# Side-chain changes in a nanobody against an ANTAR domain protein

The target was an ANTAR domain-containing protein from Dermatophilaceae bacterium Sec6.4. Its site was mostly helical, with hydrophobic side chains lying among arginines, histidines and glutamates.

Target sequence: MTVHNAHTLSLAMTLTTQLQTALLNRPVIDEAIGLIRSRTGVSSARARERLQTMSQHEHVKMVEIAQHLVDEAIRRTRARHTGS

Starting nanobody: QVQLQESGGGLVQPGGSLRLSCAASGSIDDIILMGWYRQAPGKQREQVATIFGPGYTKYADSVKGRFTISRDNAKNTVYLQMNSLKPEDTAVYYCNAFSLFTAEQADFSWGQGTQVTVSS

Predicted starting complex, target first:
């Protein structure tokens, strides 16, 4: 096996791993929508509208709003359960 | 139903400092973000600062380095420390909050506003 073939195989394995990671990661916007629906019972469309409203008002991309929402909601859940 | 009460506005000379406070009450667990906006006469309301939980803050370019937003979770109060004030900072300052986790229509809640006047 030549050095070229070993390099090509290494690149292919790297790309395969990156693709698998991307497919396993759910879009954070969908996570935020699910969190809103779980807490409130509103439809997916209404939950998305809330994220859009925050994004427009704060001039921040939807994905950034969603990421901070998920992080904050997880922090609140941990704080409530630990009591400390 | 979130109620917001602002305080700390007033008249100050250029280069001076003020600290605004915004206390939240009511359905405070529904709130995910809080912030400050301002509106000068004849201008549109503009964002000044926003805070999402610990460690995420956003500032208008015109106030970076001079204003600091912070939050006291135990008191459900957000602060705006305003240093090195300039005449162009003269405005009514409004606190806002977004109630994301309500079963009803999500909406921004706004305070009544507090006047800040920077004048020689």
């Amino acid at each position: 096996m030549t050095v070229h073939n070993a390099h090509t195989l290494s690149l292919a394995m790297t790309l395969t791993t990156q693709l698998q990671t991307a497919l396993l990661n759910r879009p954070v916007i969908d996570e935020a929508i699910g969190l809103i629906r779980s807490r409130t019972g509103v439809s997916s469309a209404r939950a998305r509208e809330r994220l859009q409203t925050m994004s427009q008002h704060e001039h921040v991309k939807m994905v950034e709003i969603a990421q901070h929402l998920v992080d904050e909601a997880i922090r609140r859940t941990r704080a409530r359960h630990t009591g400390s | 139903q979130v109620q917001l009460q602002e305080s700390g506005g007033g008249l100050v000379q250029p280069g001076g400092s003020l600290r605004l406070s915004c206390a939240a009450s009511g359905s405070i667990d529904d709130i995910i973000l809080m912030g400050w906006y301002r509106q000068a006469p004849g201008k549109q309301r503009e964002q000044v600062a926003t805070i999402f939980g610990p460690g995420y803050t956003k500032y208008a370019d015109s106030v970076k380095g001079r204003f600091t937003i912070s939050r006291d979770n135990a008191k459900n109060t957000v602060y705006l420390q305003m240093n090195s004030l300039k005449p162009e900072d003269t405005a009514v300052y409004y606190c806002n909050a977004f109630s994301l986790f309500t079963a009803e229509q999500a909406d921004f809640s706004w305070g009544q506003g507090t006047q800040v006047t920077v004048s020689s």

Structures and outcomes were all computed, with each change judged from a predicted interface and nothing measured. Numbering ran sequentially along each chain, without an antibody scheme. Each step altered the reference, the best design up to that point.

## CDR1 and the CDR3 aromatics

I32V/F101T left the predicted hold on the target about as it was. In CDR1, Val32 kept target Leu69 but lost Met54 and Glu72. In CDR3, Phe101 had rested against target Ile36, Arg39 and Leu69, whereas Thr101 only grazed the surface. A new salt bridge from binder Glu104 to target Arg46 may have compensated. Neither change was kept.

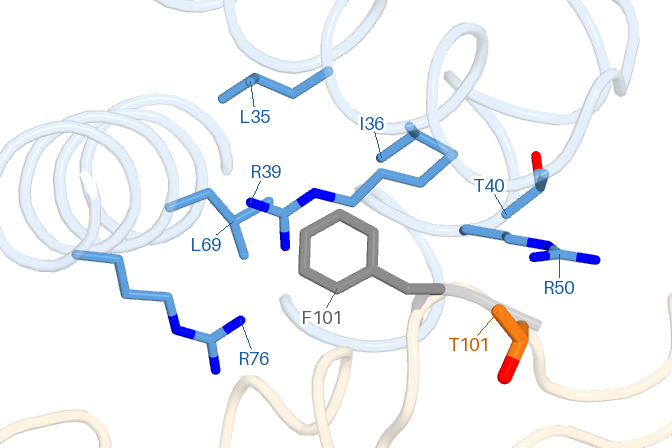
F101T near target Ile36, Arg39 and Leu69, with the old side chain gray, the new one orange and target residues blue. In every panel, a dashed line is a polar contact in that particular model; the discussion ignores those that don't recur across predictions.

F108L was predicted to be roughly neutral for binding and was set aside. Leucine lay against target His57 as phenylalanine had, suggesting that this CDR3 contact did not require a ring.

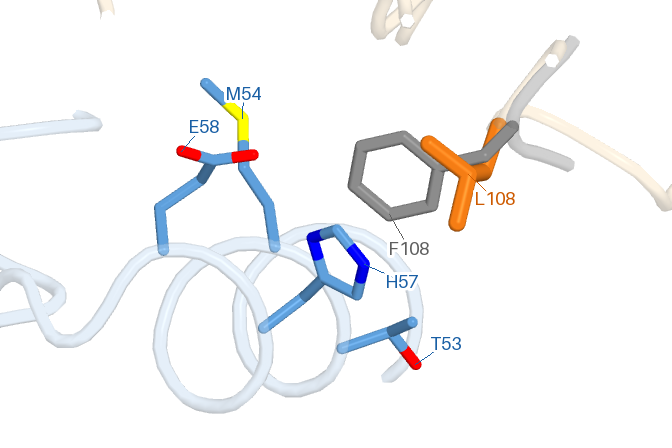
F108L beside target His57 and Glu58.

Swapped into the reference, I32V/F98W boosted predicted binding. Val32 retained target Met54 and Leu69 while losing Glu72. In CDR3, Trp98 gave up phenylalanine's contact with target Arg50, kept Thr53 and Met54, and reached His57 and Glu58. It also hydrogen-bonded to Glu58, as an indole NH can and a phenyl ring cannot. That was a plausible source of the gain, though it was not isolated. Both changes were carried forward.

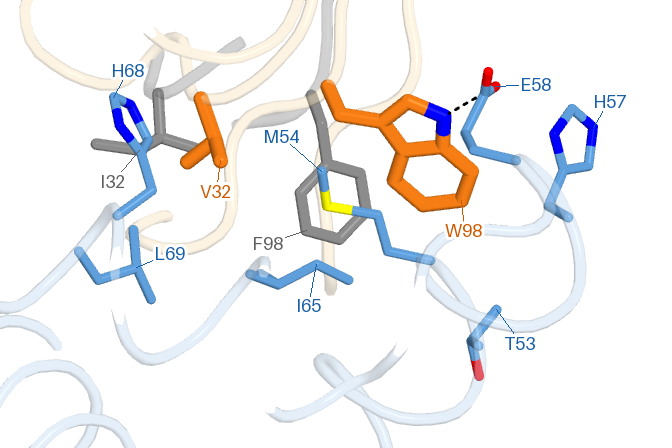
I32V/F98W with target Thr53, Met54, His57, Glu58 and Leu69.

## CDR2 beside target His68

For the F52L variant, predicted affinity improved, and it became the reference. Phe52 had leaned on target Val60 and His68. Leu52 met Glu64 and His68 and added a backbone hydrogen bond to His68, perhaps because the smaller side chain let the loop settle closer.

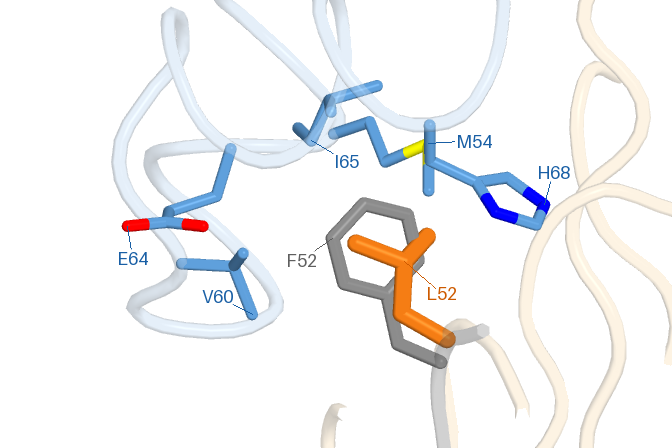
F52L among target Val60, Glu64 and His68.

P54S was classed as affinity-reducing in the prediction and was dropped. Binder Pro54 had made no lasting contact. Ser54 gained a backbone hydrogen bond to target His68, but binder Leu52 lost its own. Proline's rigidity may have held the loop in a more suitable shape.

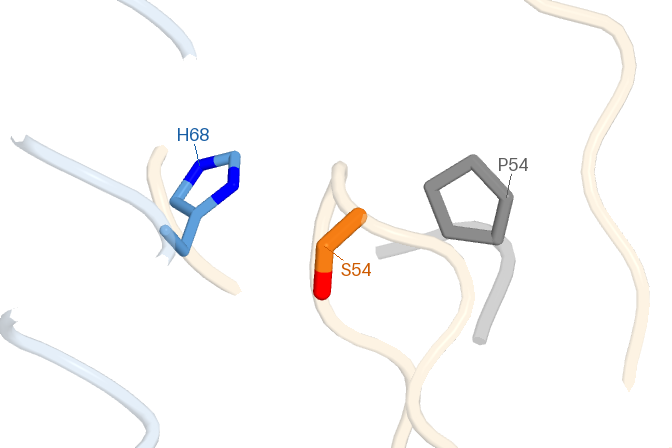
P54S near target His68, with the old binder laid onto the new pose.

## CDR3 around target Arg50

The predicted outcome for E104S was a wash, and the reference stood. Both glutamate and serine only brushed target Arg50, so the negative charge apparently contributed little.

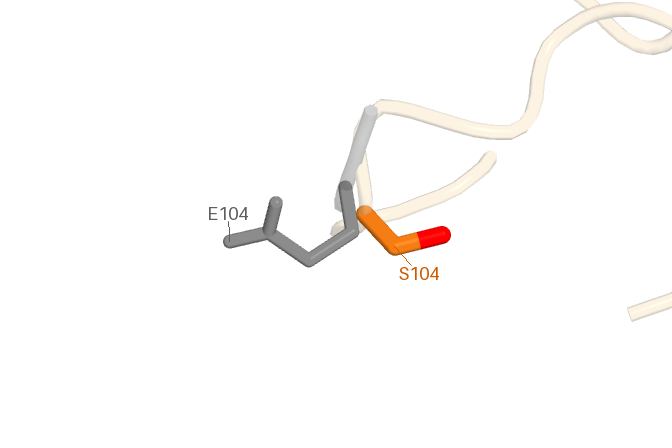
E104S, with no target residue close enough to be drawn.

L100K/T102N left the modelled hold far looser and was discarded. Binder Leu100 had nestled among target Ile36, Arg50, Met54 and Leu69. Lys100 kept the backbone bond to Arg50 but moved against Arg39, with its positive charge near Arg76. Asn102 lost threonine's backbone bond to Arg50, and binder Phe101 came away from Ile36 and Leu69. Lost hydrophobic contact and charge repulsion probably both mattered.

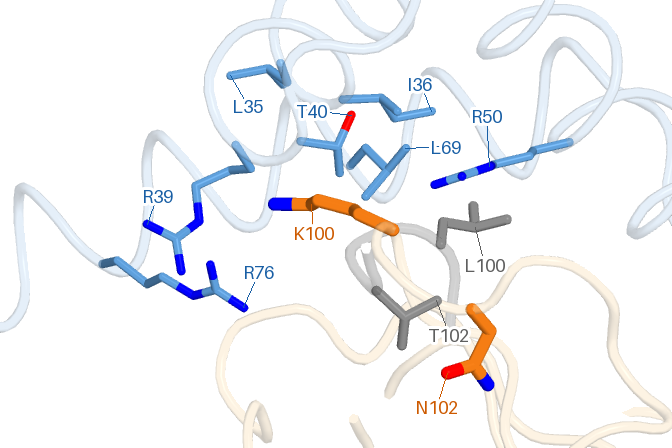
L100K/T102N near target Ile36, Arg39, Arg50 and Arg76.

K58Y/L100K was predicted to be detrimental to binding and was not kept. In CDR2, Tyr58 replaced lysine's hydrogen bond to the target His59 backbone with packing against that residue. Lys100 lost leucine's contacts and sat near the like charges of target Arg39 and Arg76. Lysine again looked unsuited to this spot, though it was never tried alone.

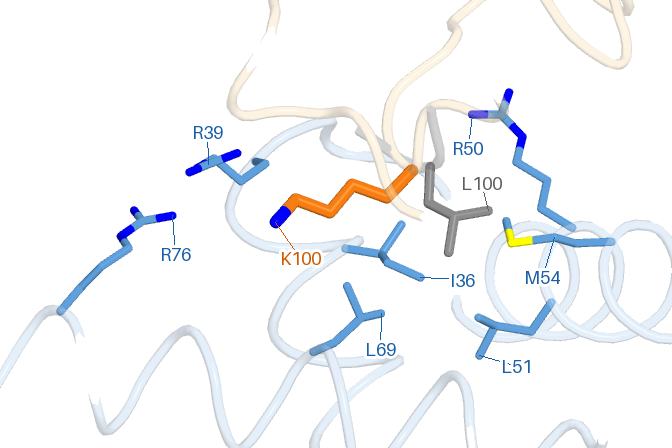
L100K with target Arg39, Arg50, Met54 and Arg76.

L100F severely impaired predicted binding and was rejected. Phe100 kept all of leucine's partners and added target Leu51 and Ile65, so the contacts did not explain the loss. The rigid, bulkier ring may have fitted the hollow poorly.

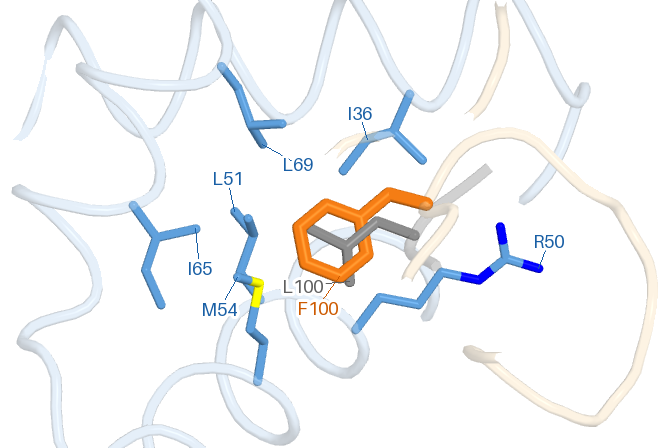
L100F among target Ile36, Leu51, Met54, Ile65 and Leu69.

For L100E, predicted affinity declined steeply, and Leu100 stayed. The variant could not be placed on the target with confidence. A carboxylate would be costly to bury among leucine's largely hydrophobic neighbors, even with arginines nearby.

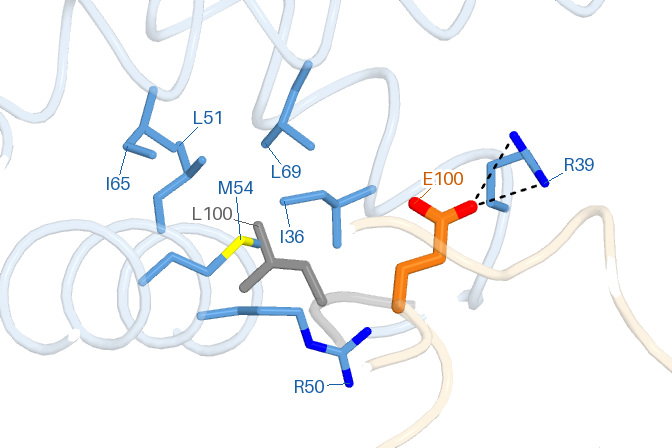
L100E with target Ile36, Arg50, Met54 and Leu69.

Q105D/D107I came out as affinity-enhancing in the model and became the reference. Gln105 had lacked a stable contact, and Asp105 only skimmed target Arg46. Ile107 gave up aspartate's salt bridge to target Arg50 but still lay against it, as arginine's aliphatic stem allows. Hydrogen bonds appeared from binder Asp29, Thr50 and Glu104 to target Arg39, Glu58 and Arg50, respectively. The benefit may have come from this wider adjustment.

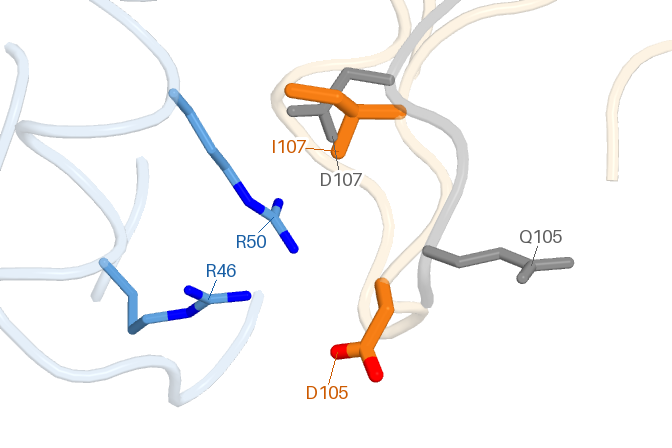
Q105D/D107I beside target Arg46 and Arg50.

## Across the three CDR loops

D29E/D30Y was a predicted loss against the reference and was dropped. In CDR1, Asp29 had made a backbone hydrogen bond to target Arg39, whereas the longer Glu29 only grazed Arg76. Tyr30 packed against Arg39 more than aspartate had, but removed a negative charge beside it. Binder Thr50 also lost its bond to target Glu58.

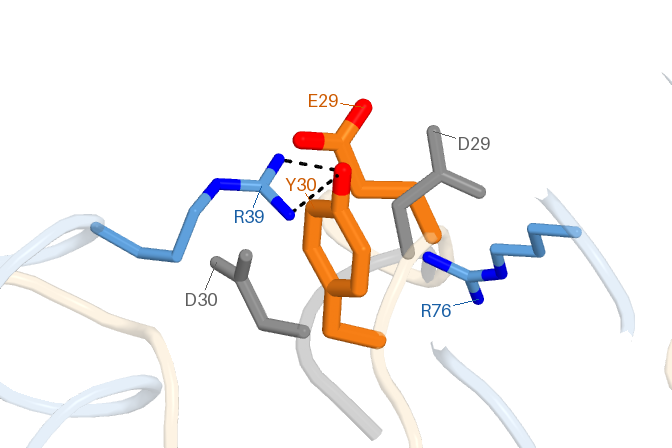
D29E/D30Y near target Arg39 and Arg76.

L52S/W98F greatly loosened the predicted hold and was discarded. No reliable pose emerged. Serine offered little to replace leucine's packing on target His68, and phenylalanine could not supply tryptophan's hydrogen bond to Glu58. The starting design had tolerated Phe98, so Ser52 or the combination was suspect.

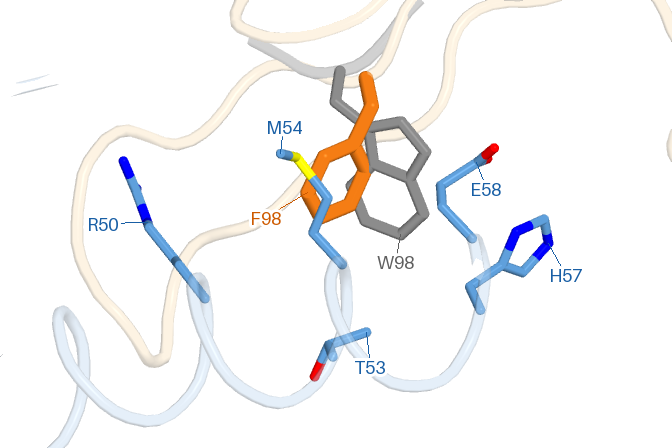
W98F near target Met54, His57 and Glu58, with the variant laid onto the earlier pose.

F101H/T102W was predicted to be highly detrimental and was not adopted. Phe101 had covered target Leu35, Ile36, Arg39 and Leu69, while the more polar His101 merely brushed Arg39 and Thr40. Trp102 lost the backbone bond to target Arg50. Since Thr101 had been tolerated in an earlier pair, the missing phenyl ring might not have been the whole cause.

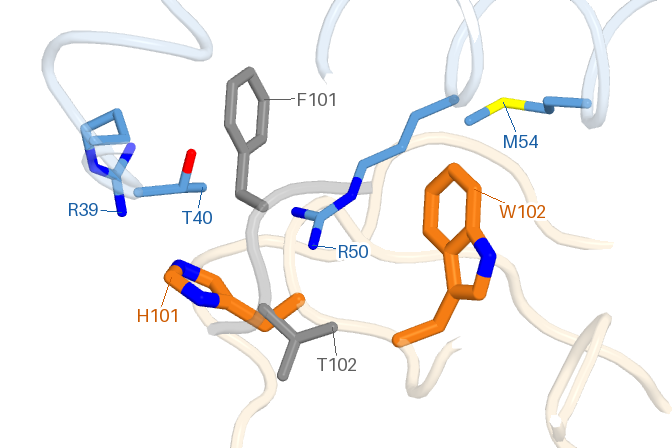
F101H/T102W with target Arg39, Thr40 and Arg50.

A103R/E104S boosted predicted binding, and both changes were carried forward. Ala103 had lightly touched target Thr40 and Arg50, and Arg103 just as lightly touched Arg39 and Thr40. Ser104 preserved the backbone bond to Arg50. E104S alone had been neutral in an earlier reference, which hinted at a role for Arg103, but the contacts offered no explanation.

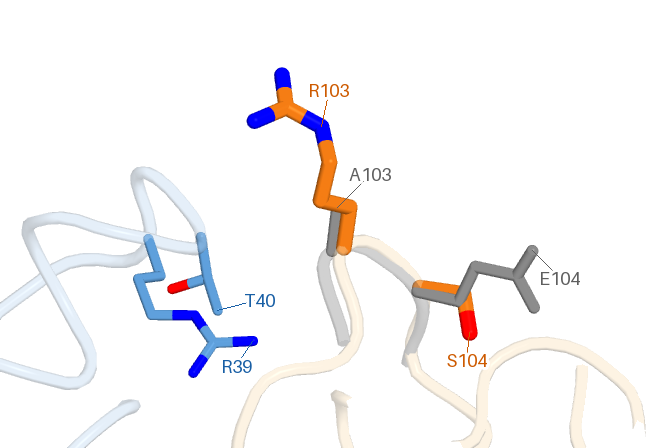
A103R/E104S near target Arg39 and Thr40.

For D29Y/V32F, predicted affinity fell sharply, and the reference stood. Tyr29 lost aspartate's backbone bond to target Arg39. Phe32 added target Ile65 and His68 to valine's Met54 and Leu69, while binder Leu52 lost its bond to His68 and Tyr56 left target Glu64. The larger ring may have displaced CDR2.

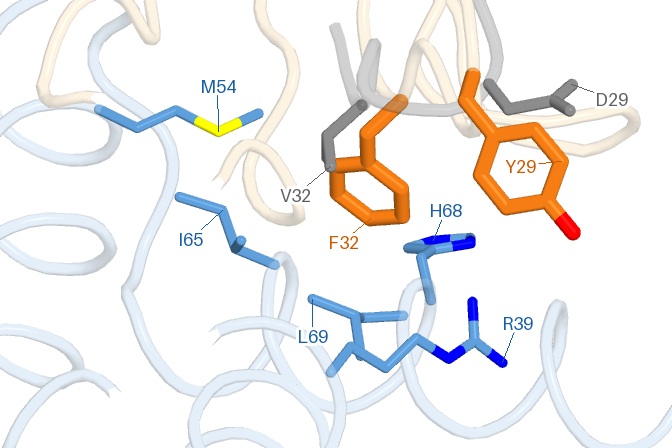
D29Y/V32F with target Arg39, Met54, Ile65, His68 and Leu69.

T102I/S104G was computed to reduce affinity and was set aside. Both positions kept their backbone bonds to target Arg50, while binder Asp29 switched from target Arg39 to Arg76. The contacts gave no clear cause, though glycine may have made CDR3 too flexible.

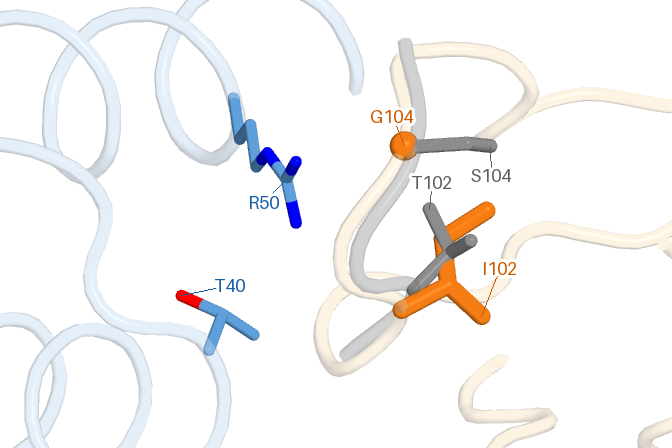
T102I/S104G beside target Thr40 and Arg50.

The predicted outcome for F108T was essentially even, and Phe108 remained. Thr108 no longer reached target His57, and framework Tyr37 lost its packing and hydrogen bond there too, apparently at little cost.

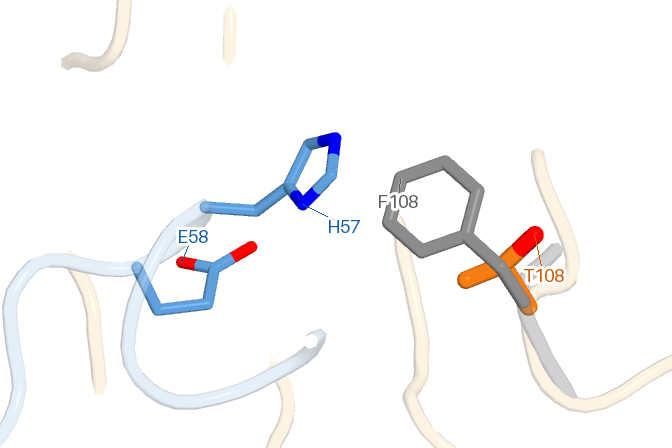
F108T near target His57 and Glu58.

## The complete interface

The best design carried I32V/F52L/F98W/A103R/E104S/Q105D/D107I. Its predicted binding was far better than that of the start, and its interface was modelled with confidence.

Final nanobody: QVQLQESGGGLVQPGGSLRLSCAASGSIDDIVLMGWYRQAPGKQREQVATILGPGYTKYADSVKGRFTISRDNAKNTVYLQMNSLKPEDTAVYYCNAWSLFTRSDAIFSWGQGTQVTVSS

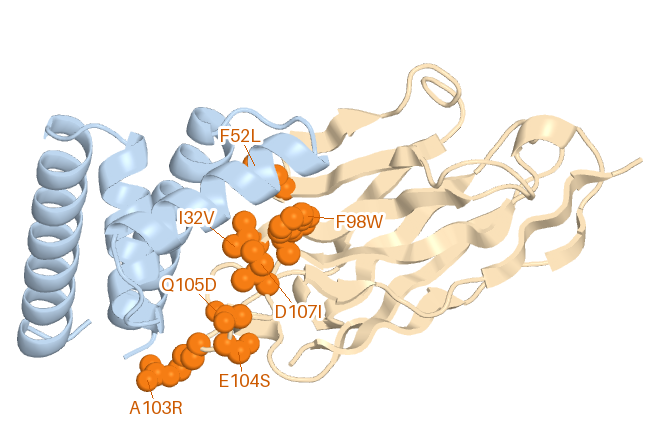
The whole final complex, with the target pale blue, the binder pale orange and side chains that differ from the start as orange spheres.

The predictions favored a medium-sized aliphatic side chain at binder position 100, against target Arg50 and Met54. Leucine outperformed phenylalanine, glutamate and both lysine-containing variants. Next to it, they favored Trp98 spanning target Thr53, Met54, His57 and Glu58, adopted together with a compact Val32 on Met54 and Leu69. Binder Phe101 covered the patch around target Ile36, though the need for its ring was less certain. In CDR2, Leu52 at target His68 was preferred, with Pro54 retained.

Polar contacts framed this core. Target Glu58 took hydrogen bonds from binder Tyr37, Gln47, Thr50, Asn96 and Trp98. Target Arg50 was held by backbone bonds from binder Leu100, Thr102 and Ser104 and by packing from Ile107, without needing a salt bridge from position 107. Binder Asp29 and Asp30 met target Arg39, and position 108 was permissive.

The predictions argued against charge or extra bulk at binder position 100 and, less firmly because the changes came in pairs, against large aromatics at 29, 30, 32 and 102. They favored side chains that fitted the surface over those that simply touched more of it.